# Mutating a nanobody against a bacterial helix-turn-helix protein

The target is a bacterial helix-turn-helix domain-containing protein.

Target sequence: MKRKMDDERLTYTIEECARLLGIGRNMAYERAKTGEIPVLKIGKRFLVPKRALDKLLEEGKPVASGGP

Starting nanobody, numbered sequentially along the chain: QVQLQESGGGLVQAGGSLRLSCAASRSSISGYIVNWYRQPPGMQRELVATITVLGDTDYADSVKGRFTISRDRARNTVYLQMNSLKPEDTGVYYCNASRYNVDTGGDIDYWGQGTQVTVSS

Predicted starting complex, target first:
């Protein structure tokens, strides 16, 4: 059970997100700060929830729960 | 499986304009980086314009200020507006939709068949 959950992705790093969106690393961080890329900040790290990014990739819009 | 279909090419006099369309079917291209490439006669294919998932654009220096890439998500279509055309712009123009796959580390690419643009002097 836990080994399989560790294999399933729940988040992307901001660098992975940048690559998926086709933008530079610095731009990805800027957009995380503005909310255009939905992120969770955990300590110094920004993580992008997989569901939110997958939805953005499918629709071209942030996952709606009040905007960015 | 995305299918891409370019249109809007043709013969045009120098100084004229054309608008190329890249219509996608079978799946949305909203989550794809979309590129226009061109291949001049007897030369290598070159990148002309790029539009990202979130709408940022970039252009080759040779077309900057004359060409505009745009995306219409509702029509699942990407356009290349080409103004102030020169004979040097002659070539086959290709649409490419590209997406990085984080899990495999590779890219997924789809290509159209190309549309001919000929600019006469």
């Amino acid at each position: 059970m836990k080994r399989k959950m560790d294999d399933e992705r729940l988040t992307y790093t901001i660098e992975e997100c940048a690559r998926l969106l086709g933008i530079g690393r610095n731009m990805a961080y800027e957009r995380a700060k503005t909310g255009e890329i939905p992120v969770l900040k955990i300590g110094k790290r920004f993580l992008v929830p997989k569901r939110a990014l997958d939805k953005l990739l499918e629709e071209g819009k942030p996952v709606a729960s009040g905007g960015p | 499986q995305v299918q891409l279909q370019e249109s809007g090419g043709g013969l045009v006099q120098a100084g004229g304009s054309l608008r190329l369309s890249c219509a996608a079917s079978r799946s949305s291209i909203s989550g794809y980086i979309v590129n226009w490439y061109r291949q001049p006669p007897g030369m290598q294919r070159e990148l002309v314009a790029t539009i990202t998932v979130l709408g940022d654009t970039d252009y080759a220096d040779s077309v900057k200020g004359r060409f505009t890439i745009s995306r219409d998500r509702a029509r699942n279509t990407v356009y290349l507006q080409m103004n102030s055309l020169k004979p040097e712009d002659t070539g086959v123009y290709y649409c490419n939709a590209s997406r990085y796959n984080v899990d495999t580390g590779g890219d997924i690419d789809y290509w159209g068949q190309g549309t001919q643009v000929t600019v006469s002097s």

All structures and binding outcomes here were computed, with no experimental measurements behind them.

## Round 1: G31W and Y100E

In the binder's CDR1, G31 made a backbone hydrogen bond with target L57, while Y100 in CDR3 packed against target R19 and L20. Replacing them with tryptophan and glutamate gave a poorer predicted binder, with no reliable pose. Tryptophan may have crowded the close backbone approach, or glutamate may have covered L20 poorly.

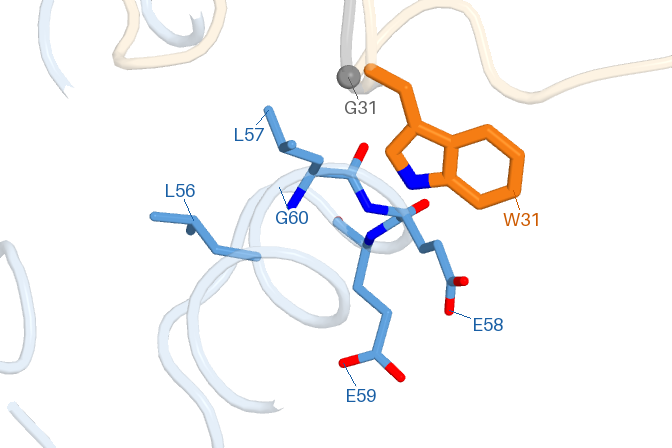
G31W laid onto the earlier pose near target L57 and G60, with the old side chain gray, the new one orange and target residues blue. Each close-up shows one of several predicted models, with close polar atoms joined by dashes; the discussion ignores those that don't recur across predictions.

## Round 2: S30G, I33E and Y100F

Binder S30 in CDR1 grazed target residues L57 to G60, I33 rested on target L21 and G22, and Y100 lay against R19 and L20. With all three mutated, the modelled interaction got weaker and its geometry became uncertain. A charge beside nonpolar L21 is a plausible cause, though the other mutations cannot be cleared.

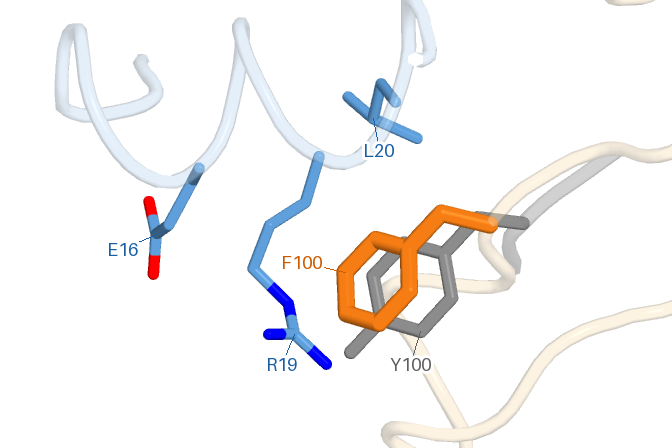
Y100F with target E16, R19 and L20.

## Round 3: S30G and D56N

The lightly touching binder S30 was mutated together with D56, a CDR2 residue that formed a salt bridge with target R31. The pair was expected to reduce affinity, and the complex could not be placed with confidence. Asparagine resembles aspartate but lacks its charge, so losing the salt bridge may have mattered, as may the added flexibility of glycine.

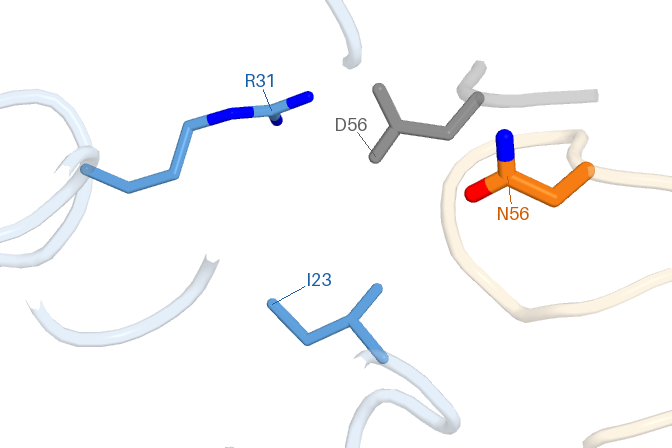
D56N with target I23 and R31.

## Round 4: V53L and V102I

Binder V53 in CDR2 hydrogen-bonded to the backbone of target L21 and packed on L21 and L57. V102 in CDR3 touched target Y12, E16 and L20. Enlarging both valines was computed to be unfavorable and left no dependable pose. Both sites stayed hydrophobic, which suggests that at least one was sensitive to size or shape.

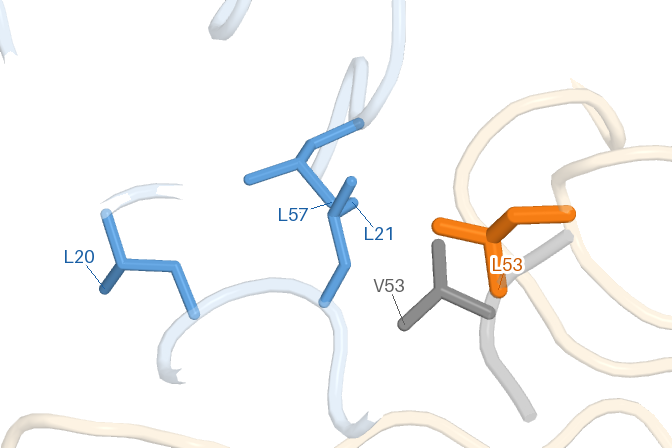
V53L with target L20, L21 and L57.

## Round 5: L54R, D56Y and Y100D

These mutations replaced binder L54, which sat in CDR2 against target L21 and E36, along with D56 and Y100, the partners of target R31 and of R19 and L20. The variant was expected to be a weaker binder, and its placement was unresolved. It removed a salt bridge and put charges at two packing positions, any of which could have been costly.

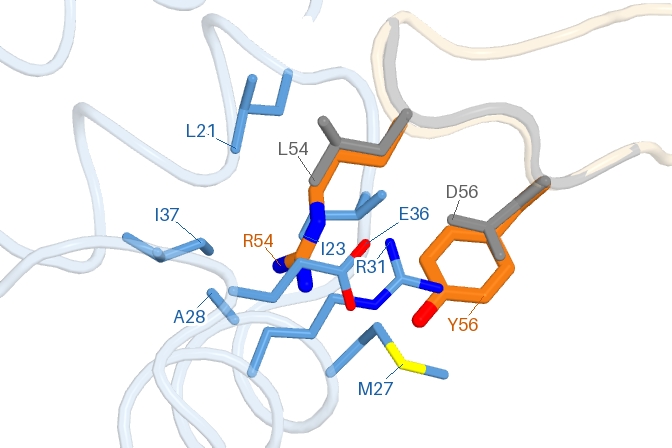
L54R and D56Y laid onto the earlier pose, near target L21, I23, R31 and E36.

## Round 6: I33V, T52S and V102P

Binder I33 packed on target L21 and G22, T52 in CDR2 on G22 and I23, and V102 on Y12, E16 and L20. With valine, serine and proline in their places, predicted binding was about the same, so the starting design was kept.

V33 only brushed the target, S52 retained G22, and P102 retained Y12 and L20. Binder L54 also reached target R31. Either the substitutions were all tolerated, or gains and losses cancelled.

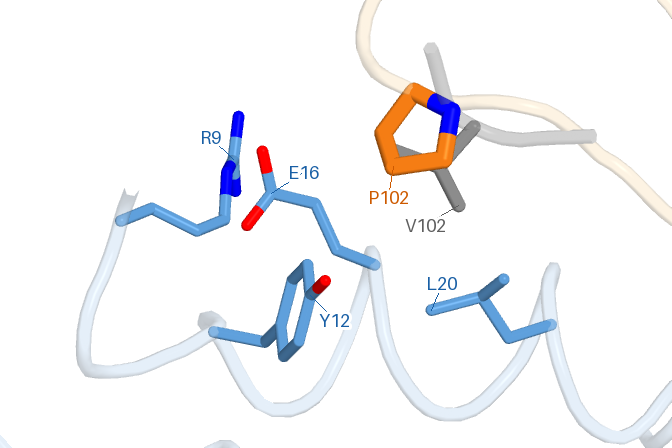
V102P with target R9, Y12, E16 and L20.

## Round 7: L54W

Binder L54, in contact with target L21 and E36, became tryptophan. This single mutation made the modelled interaction weaker, and no convincing pose emerged. The large double ring may not have fitted the space beside L21.

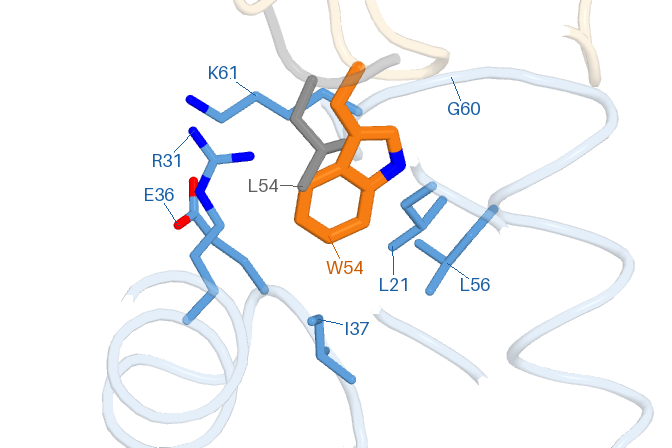
L54W with target L21, R31, E36 and L56.

## Round 8: T52A and V102P

Binder T52, lying on target G22 and I23, became alanine, and V102, lying on Y12, E16 and L20, became proline. The result was a far better predicted binder and became the best design so far.

A52 packed on target G22, P102 packed on Y12 and L20, and binder D56 gained contact with I23. A small nonpolar side chain may let CDR2 settle against the target loop, while proline may stiffen CDR3. Round 6 also included proline, so the difference between these variants lay in having alanine at 52, keeping I33, or both.

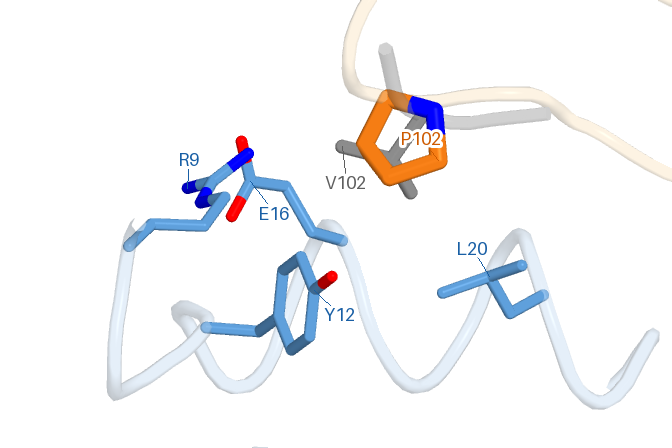
V102P with target Y12, E16 and L20, and R9 also drawn.

## Round 9: A52Y and P102R

Binder A52 touched target G22, and P102 touched Y12 and L20. Substituting tyrosine and arginine was expected to reduce affinity sharply, and the pose became unreliable. Tyrosine probably needed more room than the approach to G22 allowed, and arginine brought a flexible, charged chain to a largely nonpolar contact.

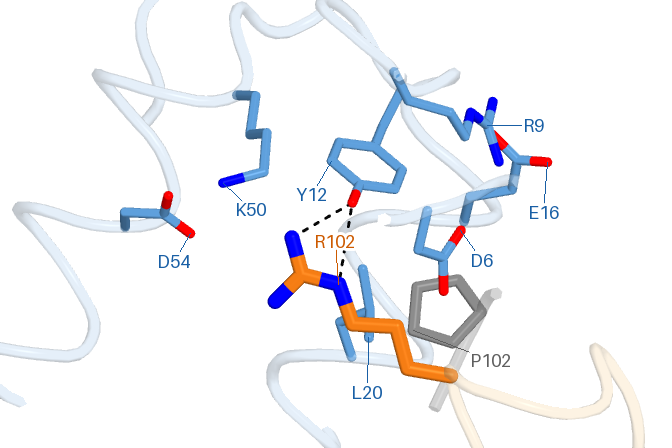
P102R with target R9, Y12, E16 and L20.

## Round 10: L54D

In the best design so far, binder L54 packed against target L21 and the loop residues G60, K61 and P62. Aspartate here was computed to be strongly unfavorable, with no trustworthy pose. Despite the nearby lysine, this site apparently called for nonpolar surface, which a short, charged side chain supplies poorly.

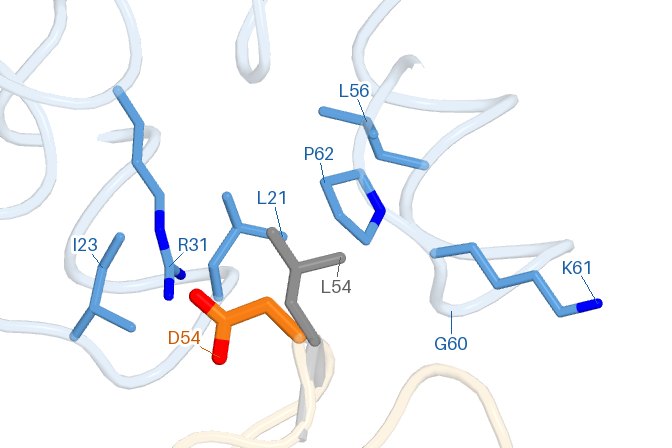
L54D laid onto the earlier pose, near target L21, G60, K61 and P62.

## Round 11: I33V, V34M and A52S

Binder I33 packed on target L21 and G22, its CDR1 neighbor V34 had no consistent target contact, and A52 met G22. Mutating the three gave a poorer predicted binder.

V33 barely reached the target, M34 made no lasting contact, and S52 stayed on G22, while binder L54 picked up target R31. Together with round 6, this suggests that the V33 and S52 combination fitted less well than I33 and A52, perhaps through thinner packing on L21.

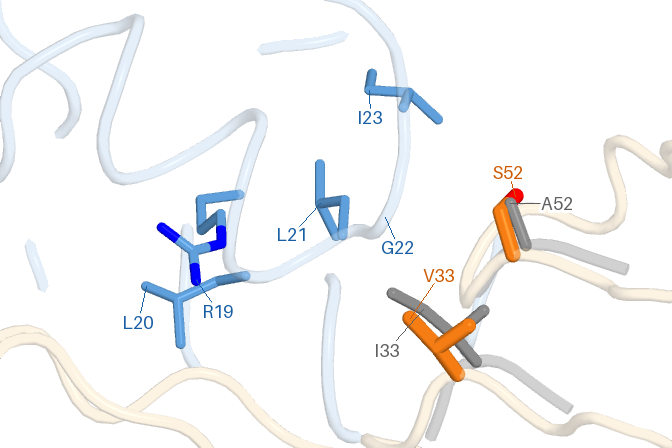
I33V and A52S with target L20, L21, G22 and I23.

## Round 12: I33A, D56G and Y100H

Binder I33 covered target L21 and G22, D56 touched I23 and paired with R31, and Y100 covered R19 and L20. When all three were replaced by smaller residues, the modelled interaction got much weaker and had no well-defined pose. Packing surface and a salt bridge were removed together, so their separate costs are unknown.

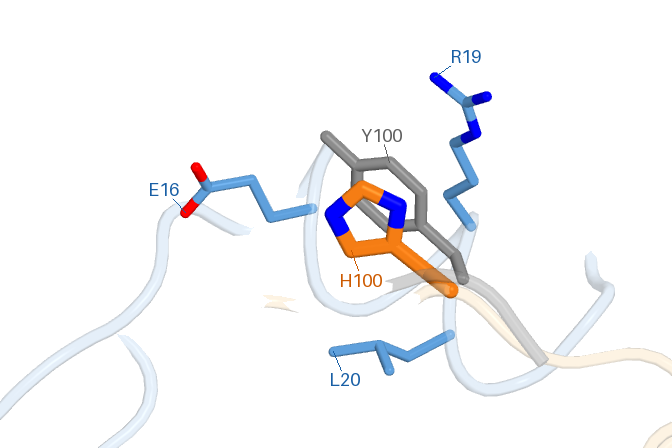
Y100H laid onto the earlier pose, near target E16, R19 and L20.

## Round 13: G31A and L54I

Binder G31, hydrogen-bonded through its backbone to target L57, gained a methyl group. L54, which touched target L21 and G60 to P62, became its isomer isoleucine. This variant was expected to be a much weaker binder, and its position on the target was uncertain. The methyl may have hindered the backbone approach, and isoleucine, which branches closer to the backbone, may have fitted poorly.

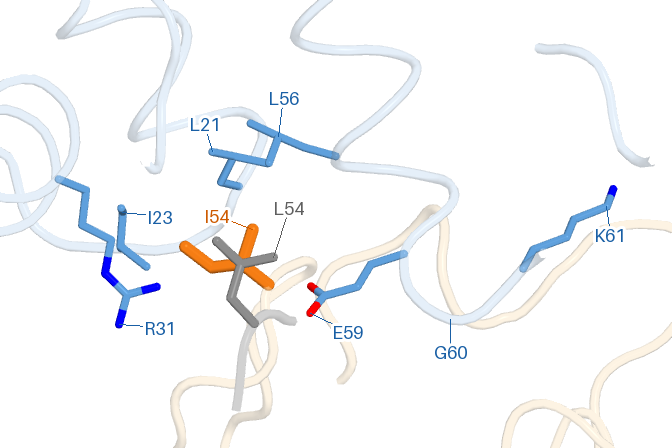
L54I with target L21, R31, L56, G60 and K61.

## Round 14: L54F

Binder L54, between target L21 and the G60 to P62 loop, became phenylalanine. The mutation was expected to enhance affinity and was carried forward with A52 and P102.

F54 kept the leucine's contacts and added target R31 and L56. Elsewhere, binder V53 reached G60, Y100 reached E16 and D103 in CDR3 hydrogen-bonded to Y12, although D56 lost contact with I23. A single flat ring seems to have filled the site more fully than leucine, without the bulk of the tryptophan tried in the starting design.

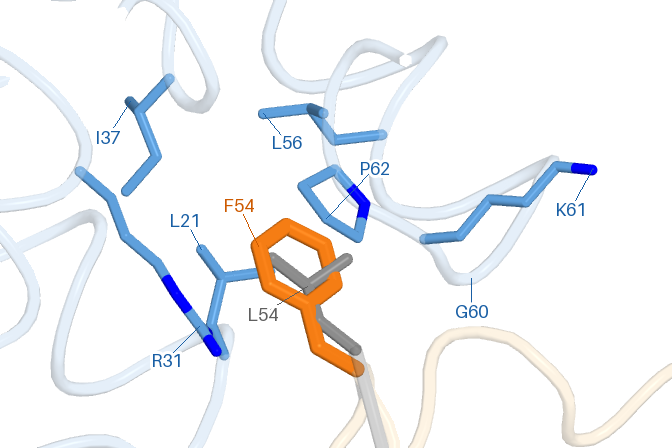
L54F with target L21, R31, L56, G60, K61 and P62.

## Round 15: F54I

Binder F54, packed among target L21, R31, L56 and G60 to P62, became isoleucine. The modelled interaction got far weaker.

I54 touched target I23 but lost L56 and K61. The contacts that V53, Y100 and D103 had just gained disappeared, while D56 returned to I23. Shape therefore seems to matter here as well as hydrophobicity. This variant differed from that of round 13 only in keeping G31, and it still had a defined pose, which implicates G31A in the earlier loss of one.

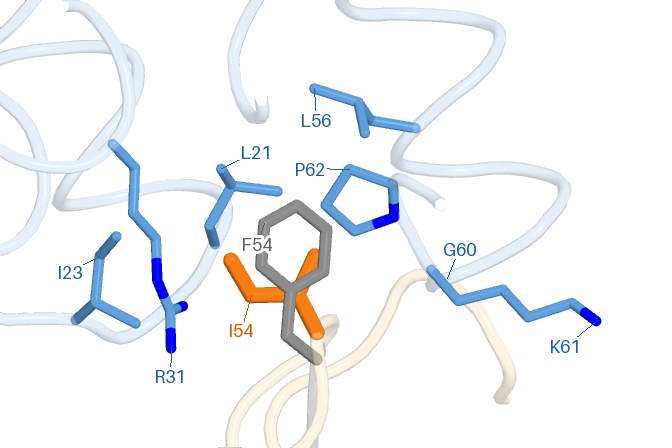
F54I with target L21, I23, R31, L56 and P62.

## Round 16: D107E

Binder D107 in CDR3 formed a salt bridge with target R19. Lengthening it to glutamate left predicted binding essentially unchanged, and the mutation was not adopted. E107 kept the salt bridge, while binder Y100 lost its contact with target E16. The flexible arginine could probably accommodate either acid.

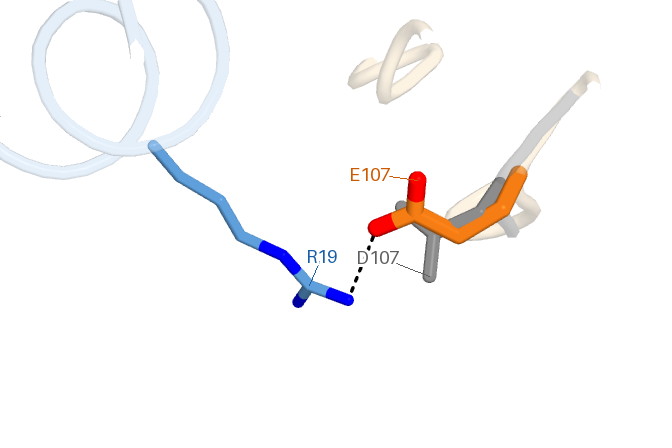
D107E with target R19.

## Round 17: G31T and F54Q

Binder G31, the backbone partner of target L57, became threonine, and F54, packed between target L21, L56 and neighboring residues, became glutamine. The combination was computed to be highly unfavorable, and no reliable complex was obtained. Branching at 31 may have disturbed the hydrogen bond, while a polar amide probably replaced the ring poorly.

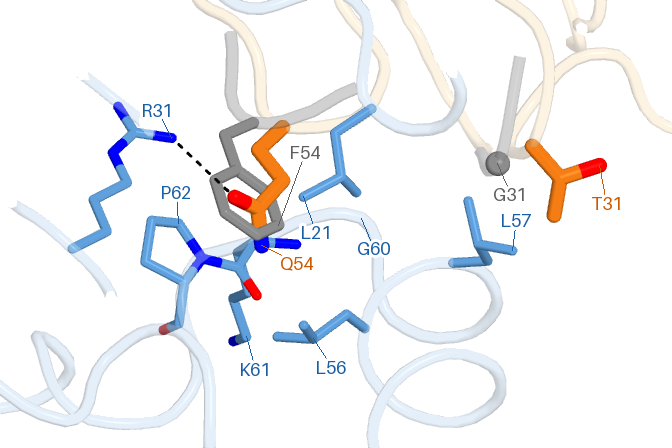
F54Q and G31T with target L21, R31, L56, L57 and G60.

## Round 18: G31M, F54E and Y100V

The binder's G31 bonded to target L57, F54 filled the site by L21 and L56, and Y100 lay across E16, R19 and L20. Mutating all three produced a much poorer predicted binder with an undetermined pose. Added bulk at 31, a charge at 54 and reduced coverage at 100 could each have contributed.

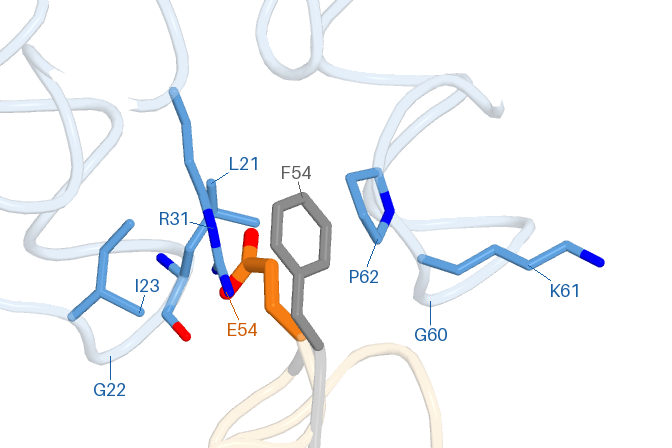
F54E laid onto the earlier pose, near target L21, R31, G60, K61 and P62.

## Round 19: S30N, D56E and D107T

Binder S30 lightly touched target L57, E58 and G60, while D56 and D107 formed salt bridges with target R31 and R19, respectively. With the three mutations, the modelled interaction got stronger, and all were kept.

N30 remained peripheral. E56 preserved the bridge to R31 and packed on target I23 and M27, whereas T107 made no steady contact. Framework residue R73 of the binder also gained contact with target K61. Glutamate's extra reach is a plausible source of the gain, though it was not tested alone.

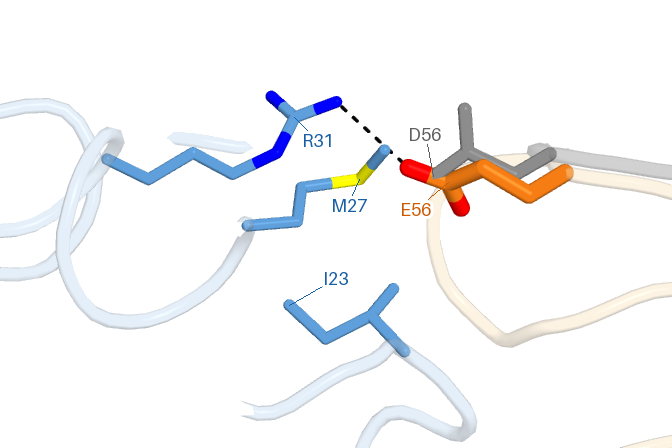
D56E with target I23, M27 and R31.

## The resulting design

The best design overall carried S30N, T52A, L54F, D56E, V102P and D107T. It was a far better predicted binder than the starting nanobody, with a confidently modelled interface.

Final sequence: QVQLQESGGGLVQAGGSLRLSCAASRSSINGYIVNWYRQPPGMQRELVATIAVFGETDYADSVKGRFTISRDRARNTVYLQMNSLKPEDTGVYYCNASRYNPDTGGTIDYWGQGTQVTVSS

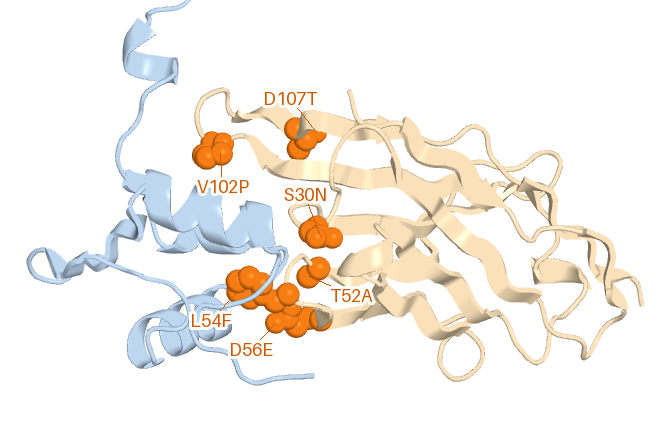
The whole final complex, with the target pale blue, the binder pale orange and side chains that differ from the start as orange spheres.

## What this target wants from a binder

The predictions favored close, mostly nonpolar packing around target L21 and G22. On the binder, this meant isoleucine at 33, alanine at 52 and valine at 53, whose backbone bonded to L21. The clearest preference was at 54, where phenylalanine reached target L56 and the G60 to P62 loop. Tryptophan, isoleucine and aspartate there were each computed to be unfavorable on their own.

The favored designs also kept glycine at binder position 31 for the backbone bond to target L57, and an acid at 56 facing R31, with glutamate in the best design. In CDR3, Y100 covered target R19 and L20, P102 packed on Y12, E16 and L20, and D103 hydrogen-bonded to Y12. The salt bridge from binder position 107 appeared dispensable.

The predictions argue against adding a side chain at 31, bulk at 52, or charge at the packing positions 33, 54, 100 and 102, and against removing the acid at 56. Apart from position 54, these cautions rest mainly on combined mutations and are less certain.